Changing a nanobody against a bacterial DUF5615 domain protein, one candidate at a time

The target is a DUF5615 domain-containing protein from bacteria, possibly one domain of a longer chain. DUF means "domain of unknown function".

Target sequence: MKFLVDENVRKEVIEFLESSGYEVLLVPPGAEDEEIAQIAKETKSIILTHDQHFANILAYPPQEFSGIIRIKIHPPKAEDITAALHNLLNKLSYEEINKRLIVLEKDGFRIR

The binding site combines a strand (Glu23, Val24, Leu25, Leu26, Val27), a loop (Pro28, Pro29, Ala31) and helix residues (Glu18, Glu35, Gln38, Ile39, Glu42, Thr43). It is a greasy strip with acidic residues around it.

The binder is a nanobody, numbered straight along the chain rather than by an antibody scheme.

Starting nanobody: EVQLVESGGGLVQAGGSLRLSCVASGIIISGRQMAWYRQPPGNERDWVATIKNEAIAYADSVKGRFTVSRDNAKNTLYLQMNSLEPEDTATYYCWDARDDIWGQGTLVTVSS

The two are predicted to dock like this:
Amino acid sequence: MKFLVDENVRKEVIEFLESSGYEVLLVPPGAEDEEIAQIAKETKSIILTHDQHFANILAYPPQEFSGIIRIKIHPPKAEDITAALHNLLNKLSYEEINKRLIVLEKDGFRIR
Amino acid sequence: EVQLVESGGGLVQAGGSLRLSCVASGIIISGRQMAWYRQPPGNERDWVATIKNEAIAYADSVKGRFTVSRDNAKNTLYLQMNSLEPEDTATYYCWDARDDIWGQGTLVTVSS
């Protein structure tokens, strides 16, 4: 399972994913949303982002992706995001994440 | 001291090919996320390609014409550029994502 993370995702969250055995790719500096989408499709990576643009199912149909996890945690503390990701990844398989939009919240997640 | 040094640029006619090299020292590139960028004259730096292990992605403008690869024994990243067009004219940079290190660049000029 691979993740593509934007520059706004905290380093501690990236370290958690890597220490959990997942491969993490960083969004290239200056990449546009359409380039990010292309990288995610070509590398078969799950998009992990704070950006609500990727939660727009008309612009980014989840069926075209290996999964989109939109972080909706405020304030965006690394420990809260890490805990929520840990819970999500314990409960969902890759097959349940694939082609889905998931909204990550402090106390759980919603599959859309 | 970490350095990335690009080479292989030059003047080439449209339809031609070039192979760029990026030799790394002070780091081992195996397992690292590396990328190629280019800066057309008078413009901002654009993403070209990303590689990490088996994960590879290309910008739409170069997909099918450019191939990124690496030789871990030589600690070298490559960009094979085929079917070159005048709009490929740029200074090409390699980038190491982990330490945010850039090479000095190599100029590619594609004439009509």

All structures and binding outcomes here are computed, not measured, and any of them could be mistaken. Each candidate is compared with the template, the best design so far, which at first is the starting nanobody.

1. The first candidate makes two changes in CDR2, lysine 52 to tryptophan and alanine 57 to valine. Modelled in complex with the target, it is seemingly no different as a binder, so the template stays. In the template, Lys52 packs on target Glu23 and Leu25 and its side chain hydrogen-bonds to the backbone of Val24. Trp52 gives up that bond but spreads over Lys2, Glu23, Val24 and Leu25, while Val57 keeps Ala57's contacts with Ile39 and Glu42. Nearby, the binder's Ala55 loses Leu25 and Thr43. Perhaps the added aromatic surface offsets these losses.

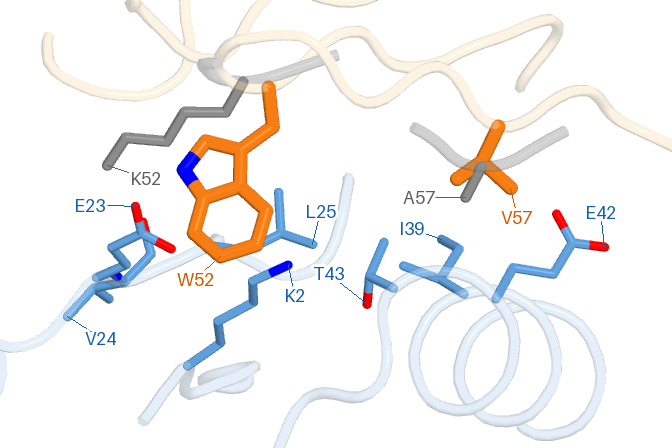
Close-up of lysine 52 to tryptophan and alanine 57 to valine, with the old side chains gray, the new ones orange and target residues including Glu23, Val24, Leu25 and Ile39 blue. These views use one predicted model apiece and draw its polar contacts as dashes; some don't hold up in repeat predictions, and the text doesn't count them.

2. Next is a single change at the end of CDR2, tyrosine 58 to serine. Under this change, predicted binding is about the same, and the template stays. Tyr58 meets the target through its backbone, which hydrogen-bonds to Gln38 and Glu42. Ser58 keeps the backbone bond to Glu42 and loses the one to Gln38. The tyrosine ring has no listed contact of its own, which may be why trimming it costs so little.

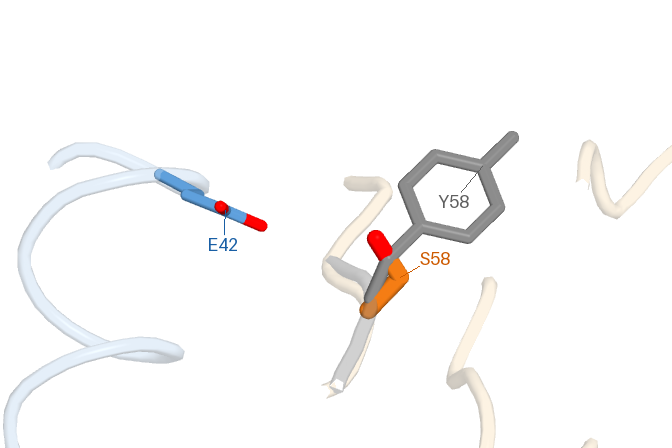
Close-up of tyrosine 58 to serine, with target Glu42.

3. This candidate changes threonine 50 to glutamate, at the start of CDR2. Scoring it suggests far poorer binding to the target, and the template stays. Thr50 only grazes Leu25 and Pro28, yet with Glu50 the model no longer settles on a reliable placement. A likely reason is that a negative charge is poorly suited to greasy neighbours in a site already rich in glutamates.

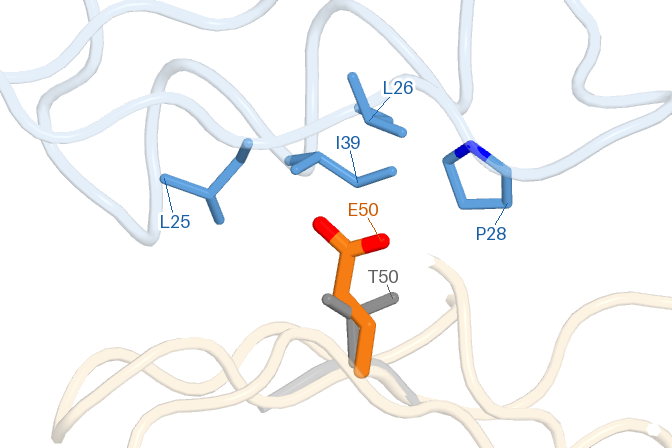
Close-up of threonine 50 to glutamate, laid onto the earlier design's pose, near target Leu25, Leu26, Pro28 and Ile39.

4. Here the change is asparagine 53 to tyrosine, in CDR2. The variant, modelled with the target, is seemingly a weaker binder, and it is not carried forward. Asn53 hydrogen-bonds to target Glu23. Tyr53 has no dependable position in the model, so that bond can't be counted on. The larger ring probably doesn't replace what the compact amide does beside this acid.

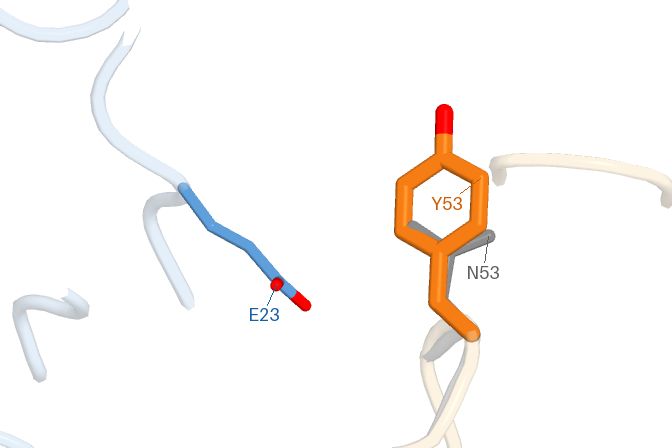
Close-up of asparagine 53 to tyrosine, with target Glu23.

5. Moving to CDR3, this candidate changes alanine 97 to asparagine. Under this change, predicted binding is worse, and the template stays. Ala97 lightly touches Leu26, and the placement of Asn97 is uncertain. Asparagine is both larger and more polar than alanine, and either property could be unwelcome next to a leucine.

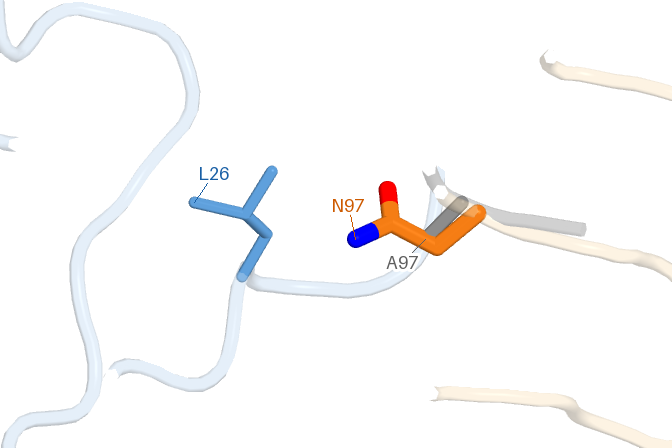
Close-up of alanine 97 to asparagine, with target Leu26.

6. Also in CDR3, tryptophan 95 becomes glutamine. Scoring this change suggests roughly unchanged binding to the target, so the template stays. Trp95 packs on Pro29, whereas Gln95 just brushes it. Losing that much aromatic surface might be expected to hurt. That it apparently doesn't suggests the Pro29 contact carries little weight in this pose.

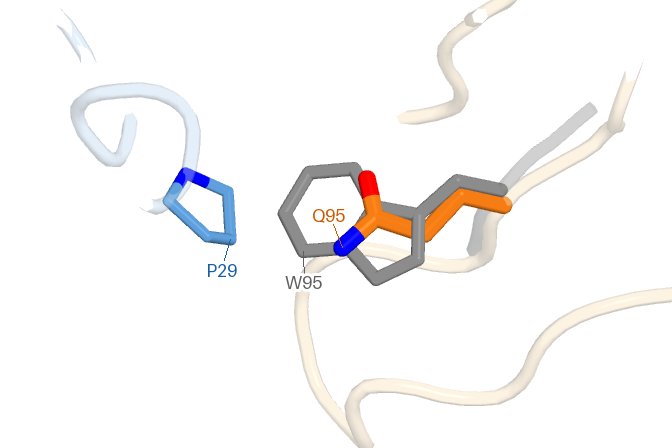
Close-up of tryptophan 95 to glutamine, with target Pro29.

7. In CDR1, glutamine 33 becomes methionine. This variant, as modelled, is seemingly a much weaker binder, and the template stays. Gln33 does two jobs: it packs on Leu25 and Leu26, and its side chain hydrogen-bonds to the backbone of Leu26. Methionine is similar in length and greasy enough for the leucines, but it can't replace the amide's hydrogen bond. That is the probable cost, and the model finds no trustworthy pose for Met33.

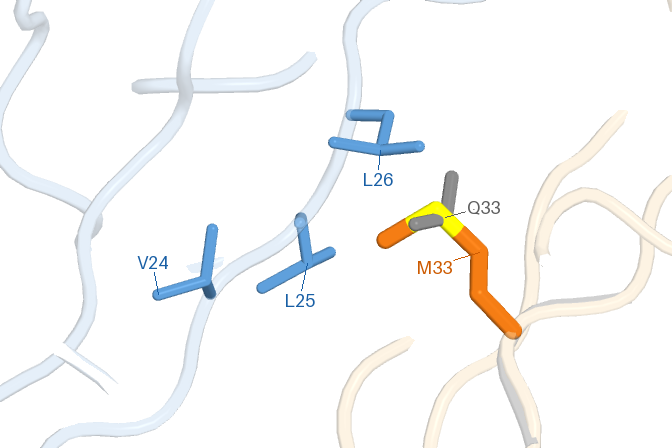
Close-up of glutamine 33 to methionine, laid onto the earlier design's pose, near target Val24, Leu25 and Leu26.

8. This candidate pairs threonine 50 to glutamate with isoleucine 56 to threonine, both in CDR2. Under the pair, predicted binding is far worse, and the template stays. Ile56 makes only slight contact with Glu42 and Thr43, and neither new residue is placed with confidence. Glu50 alone is also predicted to be far worse, so it may account for the result here too. The part played by Thr56 can't be separated out.

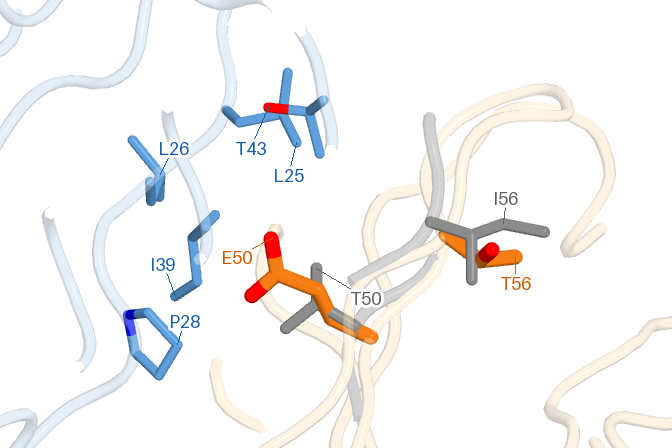
Close-up of threonine 50 to glutamate and isoleucine 56 to threonine, laid onto the earlier design's pose, near target Leu25, Pro28, Ile39 and Thr43.

9. Now glutamine 33 becomes arginine, together with isoleucine 56 to leucine. Scoring the pair suggests far poorer binding, and the template stays. Arginine can form hydrogen bonds, but it is longer than glutamine and charged, so it may not fit the same place against Leu25 and Leu26. Neither new side chain has a reliable position, and the two changes aren't tested apart.

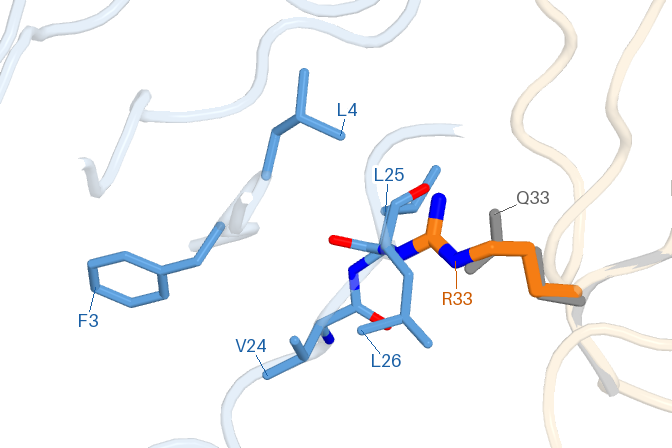
Close-up of glutamine 33 to arginine, laid onto the earlier design's pose, near target Val24, Leu25 and Leu26.

10. Here glutamine 33 becomes isoleucine and alanine 59, in CDR2, becomes leucine. The modelled variant is seemingly a far weaker binder, and the template stays. Ile33 is greasy but has no side-chain hydrogen bond to offer the Leu26 backbone, the same shortfall as methionine. Ala59 barely meets Gln38, and whether the bulkier leucine adds to the damage is unknown.

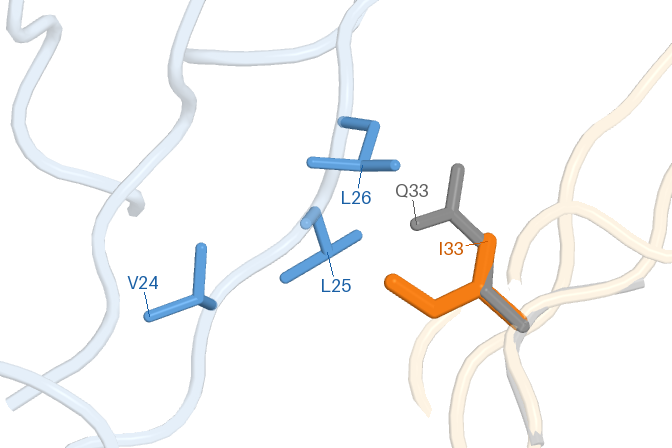
Close-up of glutamine 33 to isoleucine, laid onto the earlier design's pose, near target Val24, Leu25 and Leu26.

11. This candidate changes serine 30 to arginine in CDR1 and glutamate 54 to aspartate in CDR2. Under the pair, predicted binding is better, and the design becomes the new template. The contacts don't explain it. Residue 30 has no steady target contact before or after, Asp54 sits near the like-charged Glu23, and Ala55 no longer packs on Leu25. The credit can't be assigned to either change.

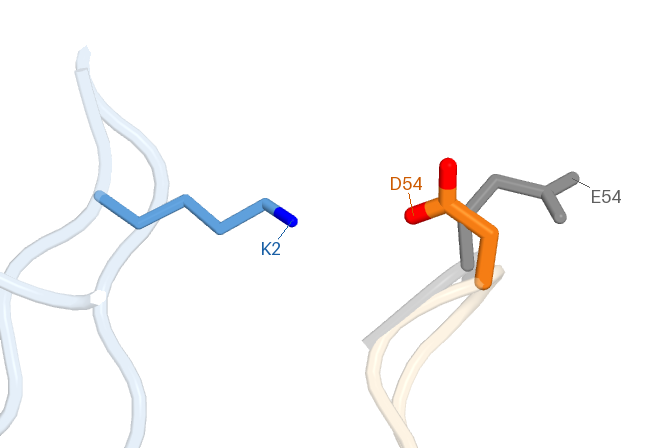
Close-up of glutamate 54 to aspartate, with target Lys2.

12. On the new template, glutamine 33 becomes tryptophan and alanine 57 becomes glutamate. Scoring the pair suggests far poorer binding, so the template with Arg30 and Asp54 stays. Trp33 is much bulkier than glutamine, and Glu57 brings a negative charge to a spot where Ala57 packs on Ile39 and Glu42. Both are plausible problems, but neither residue is confidently placed and the pair doesn't separate them.

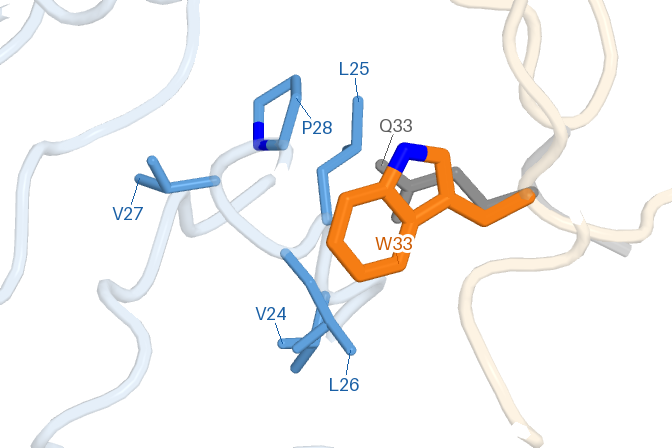
Close-up of glutamine 33 to tryptophan, laid onto the earlier design's pose, near target Leu25, Leu26, Val27 and Pro28.

13. This time glutamine 33 becomes tyrosine, along with isoleucine 56 to tyrosine. The variant, modelled in complex, is seemingly a far weaker binder, and the template stays. Tyrosine has a polar hydroxyl, but on a bulky ring that may not fit where the slimmer glutamine does. The model is unsure of both new side chains, and Tyr56 may share the blame.

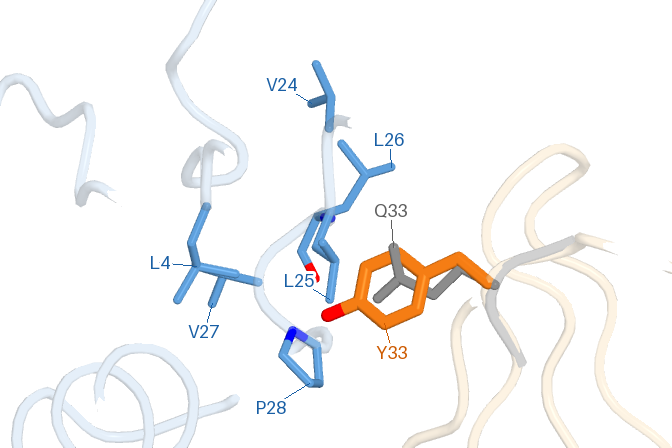
Close-up of glutamine 33 to tyrosine, laid onto the earlier design's pose, near target Val24, Leu25, Leu26 and Pro28.

14. Here glutamine 33 becomes valine and tryptophan 95 becomes leucine. Under these changes, predicted binding is far worse, and the template stays. Val33 is short and can't make glutamine's side-chain hydrogen bond. Trp95, which packs on Pro28 and Pro29 in this template, is lost at the same time. Neither replacement has a clear pose, so their shares remain open.

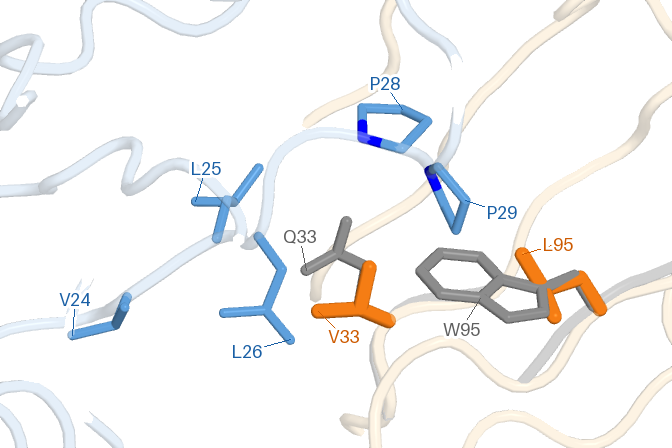
Close-up of glutamine 33 to valine and tryptophan 95 to leucine, laid onto the earlier design's pose, near target Leu25, Leu26, Pro28 and Pro29.

15. Aspartate 54 now becomes lysine. Scoring this change suggests far poorer binding, and the template stays. On charge alone this is a surprise, since Asp54 lies near Glu23 and a lysine might be expected to suit an acid better. The position of Lys54 is uncertain, and the contacts don't explain the size of the drop.

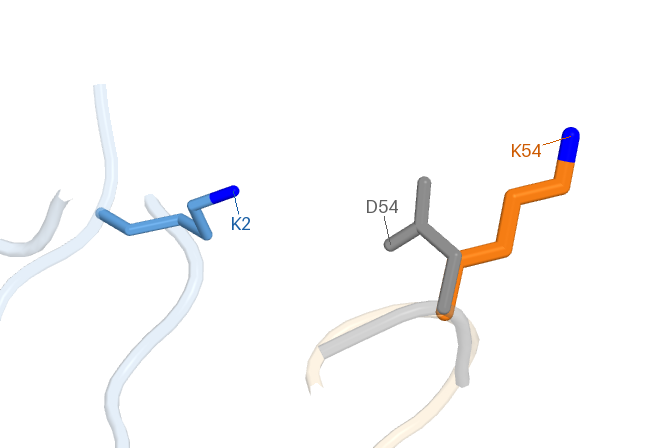
Close-up of aspartate 54 to lysine, with target Lys2.

16. This candidate combines tyrosine 58 to leucine with alanine 97 to leucine. As modelled, it is seemingly a weaker binder, and the template stays. The listed contacts hardly move: Leu58 keeps both backbone hydrogen bonds, to Gln38 and Glu42, and Leu97 still touches Leu26 lightly. They don't account for the loss, nor do they say which leucine is responsible.

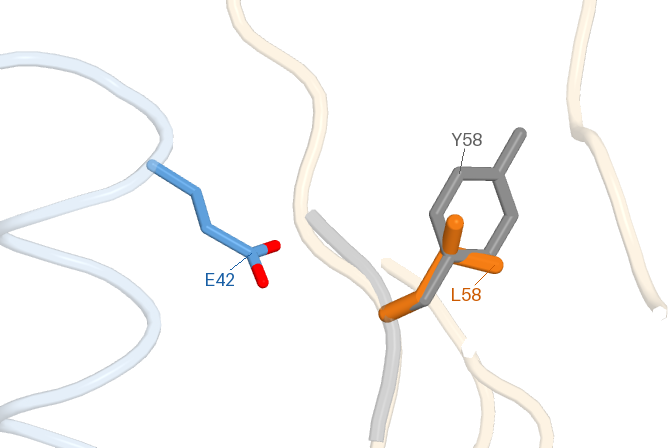
Close-up of tyrosine 58 to leucine, with target Glu42.

17. Asparagine 53 is changed again, now to aspartate. Under this change, predicted binding is worse, and the template stays. The two side chains are nearly the same size, but Asn53 hydrogen-bonds to Glu23 while Asp53 sets a negative charge near another one. Repulsion is the likely reason.

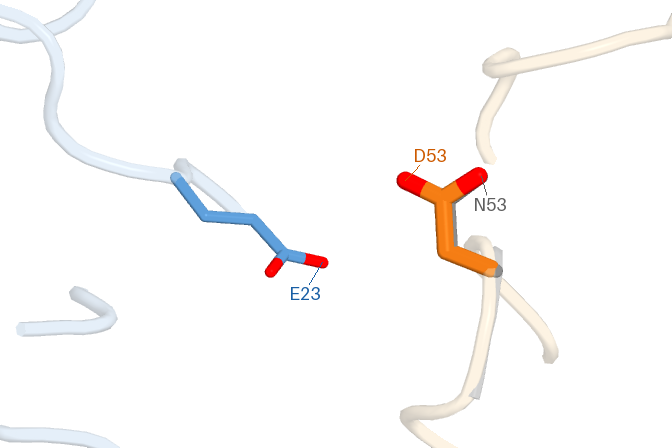
Close-up of asparagine 53 to aspartate, with target Glu23.

18. Alanine 97 becomes threonine. Scoring this change suggests poorer binding, and the template stays. Threonine is only modestly larger than alanine, yet its placement near Leu26 is no longer dependable. As with asparagine, the added size or polarity may be at fault.

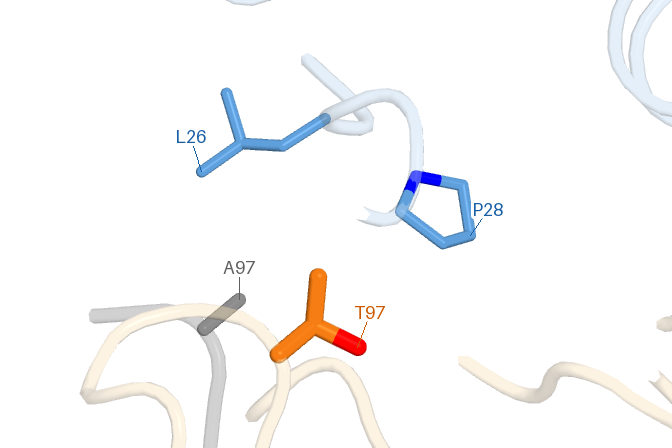
Close-up of alanine 97 to threonine, with target Leu26 and Pro28.

19. The last candidate changes tyrosine 58 to proline. The variant, modelled in complex, is seemingly a far stronger binder, and it becomes the template. Pro58 itself has no steady target contact, and the backbone bonds to Gln38 and Glu42 are gone. Instead the whole pose shifts. The binder's Tyr37 now packs on and hydrogen-bonds to Glu35, giving up its bond to the backbone of Pro29. Arg45 packs on Pro28, while Trp47 leaves Pro28 and Glu35. Proline stiffens a backbone, which may favor the new arrangement, but the contacts don't prove it.

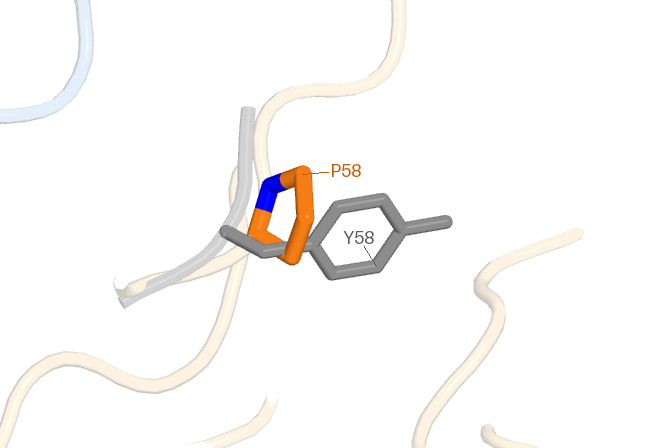
Close-up of tyrosine 58 to proline, with the old binder laid onto the new pose and no target residue close enough to be drawn.

The best design overall is therefore the starting nanobody with Arg30, Asp54 and Pro58, and it is predicted to bind far better than the start.

Final nanobody: EVQLVESGGGLVQAGGSLRLSCVASGIIIRGRQMAWYRQPPGNERDWVATIKNDAIAPADSVKGRFTVSRDNAKNTLYLQMNSLEPEDTATYYCWDARDDIWGQGTLVTVSS

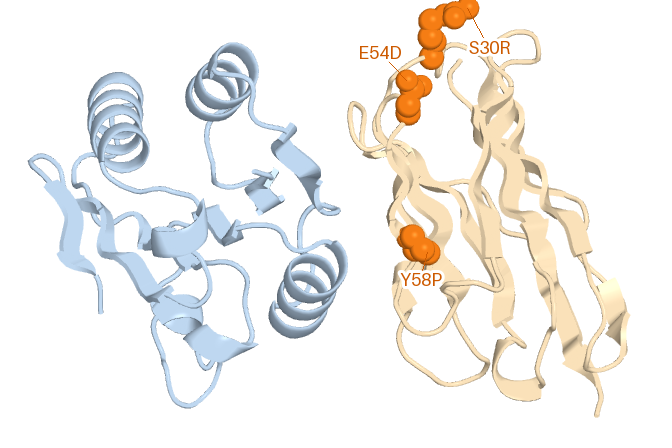
The whole final complex, with the target pale blue, the binder pale orange and the side chains that differ from the start shown as orange spheres.

What does this target want from a binder? The predictions favor keeping glutamine at 33, where it packs on Leu25 and Leu26 and hydrogen-bonds to the Leu26 backbone. All six replacements are predicted to be far worse, though only methionine is tested alone. They also favor asparagine at 53 over tyrosine or aspartate, and a small residue at 97, where asparagine and threonine both appear to cost binding. Avoid glutamate at 50, and lysine at 54 in the Arg30 background.

In the final model, framework residues carry much of the interface. Tyr37 and Arg45 engage Glu35 and Pro28, with a salt bridge from Arg45 to Glu35, and Trp47 packs on Ile39, Glu42 and Thr43. Lys52 forms a salt bridge with Glu18, so a basic side chain makes sense there, although tryptophan looked tolerable in the original pose alongside Val57. Trp95 now packs on Leu26, Val27 and Pro28, so its earlier tolerance of glutamine may not carry over.

Position 58 shows that a residue can matter without touching the target: serine is roughly neutral, proline is far better, and leucine is unresolved because it came with Leu97. In general, the predictions favor greasy or aromatic surface over the leucines and prolines, basic or neutral hydrogen-bonding groups near the glutamates, and caution about adding acids.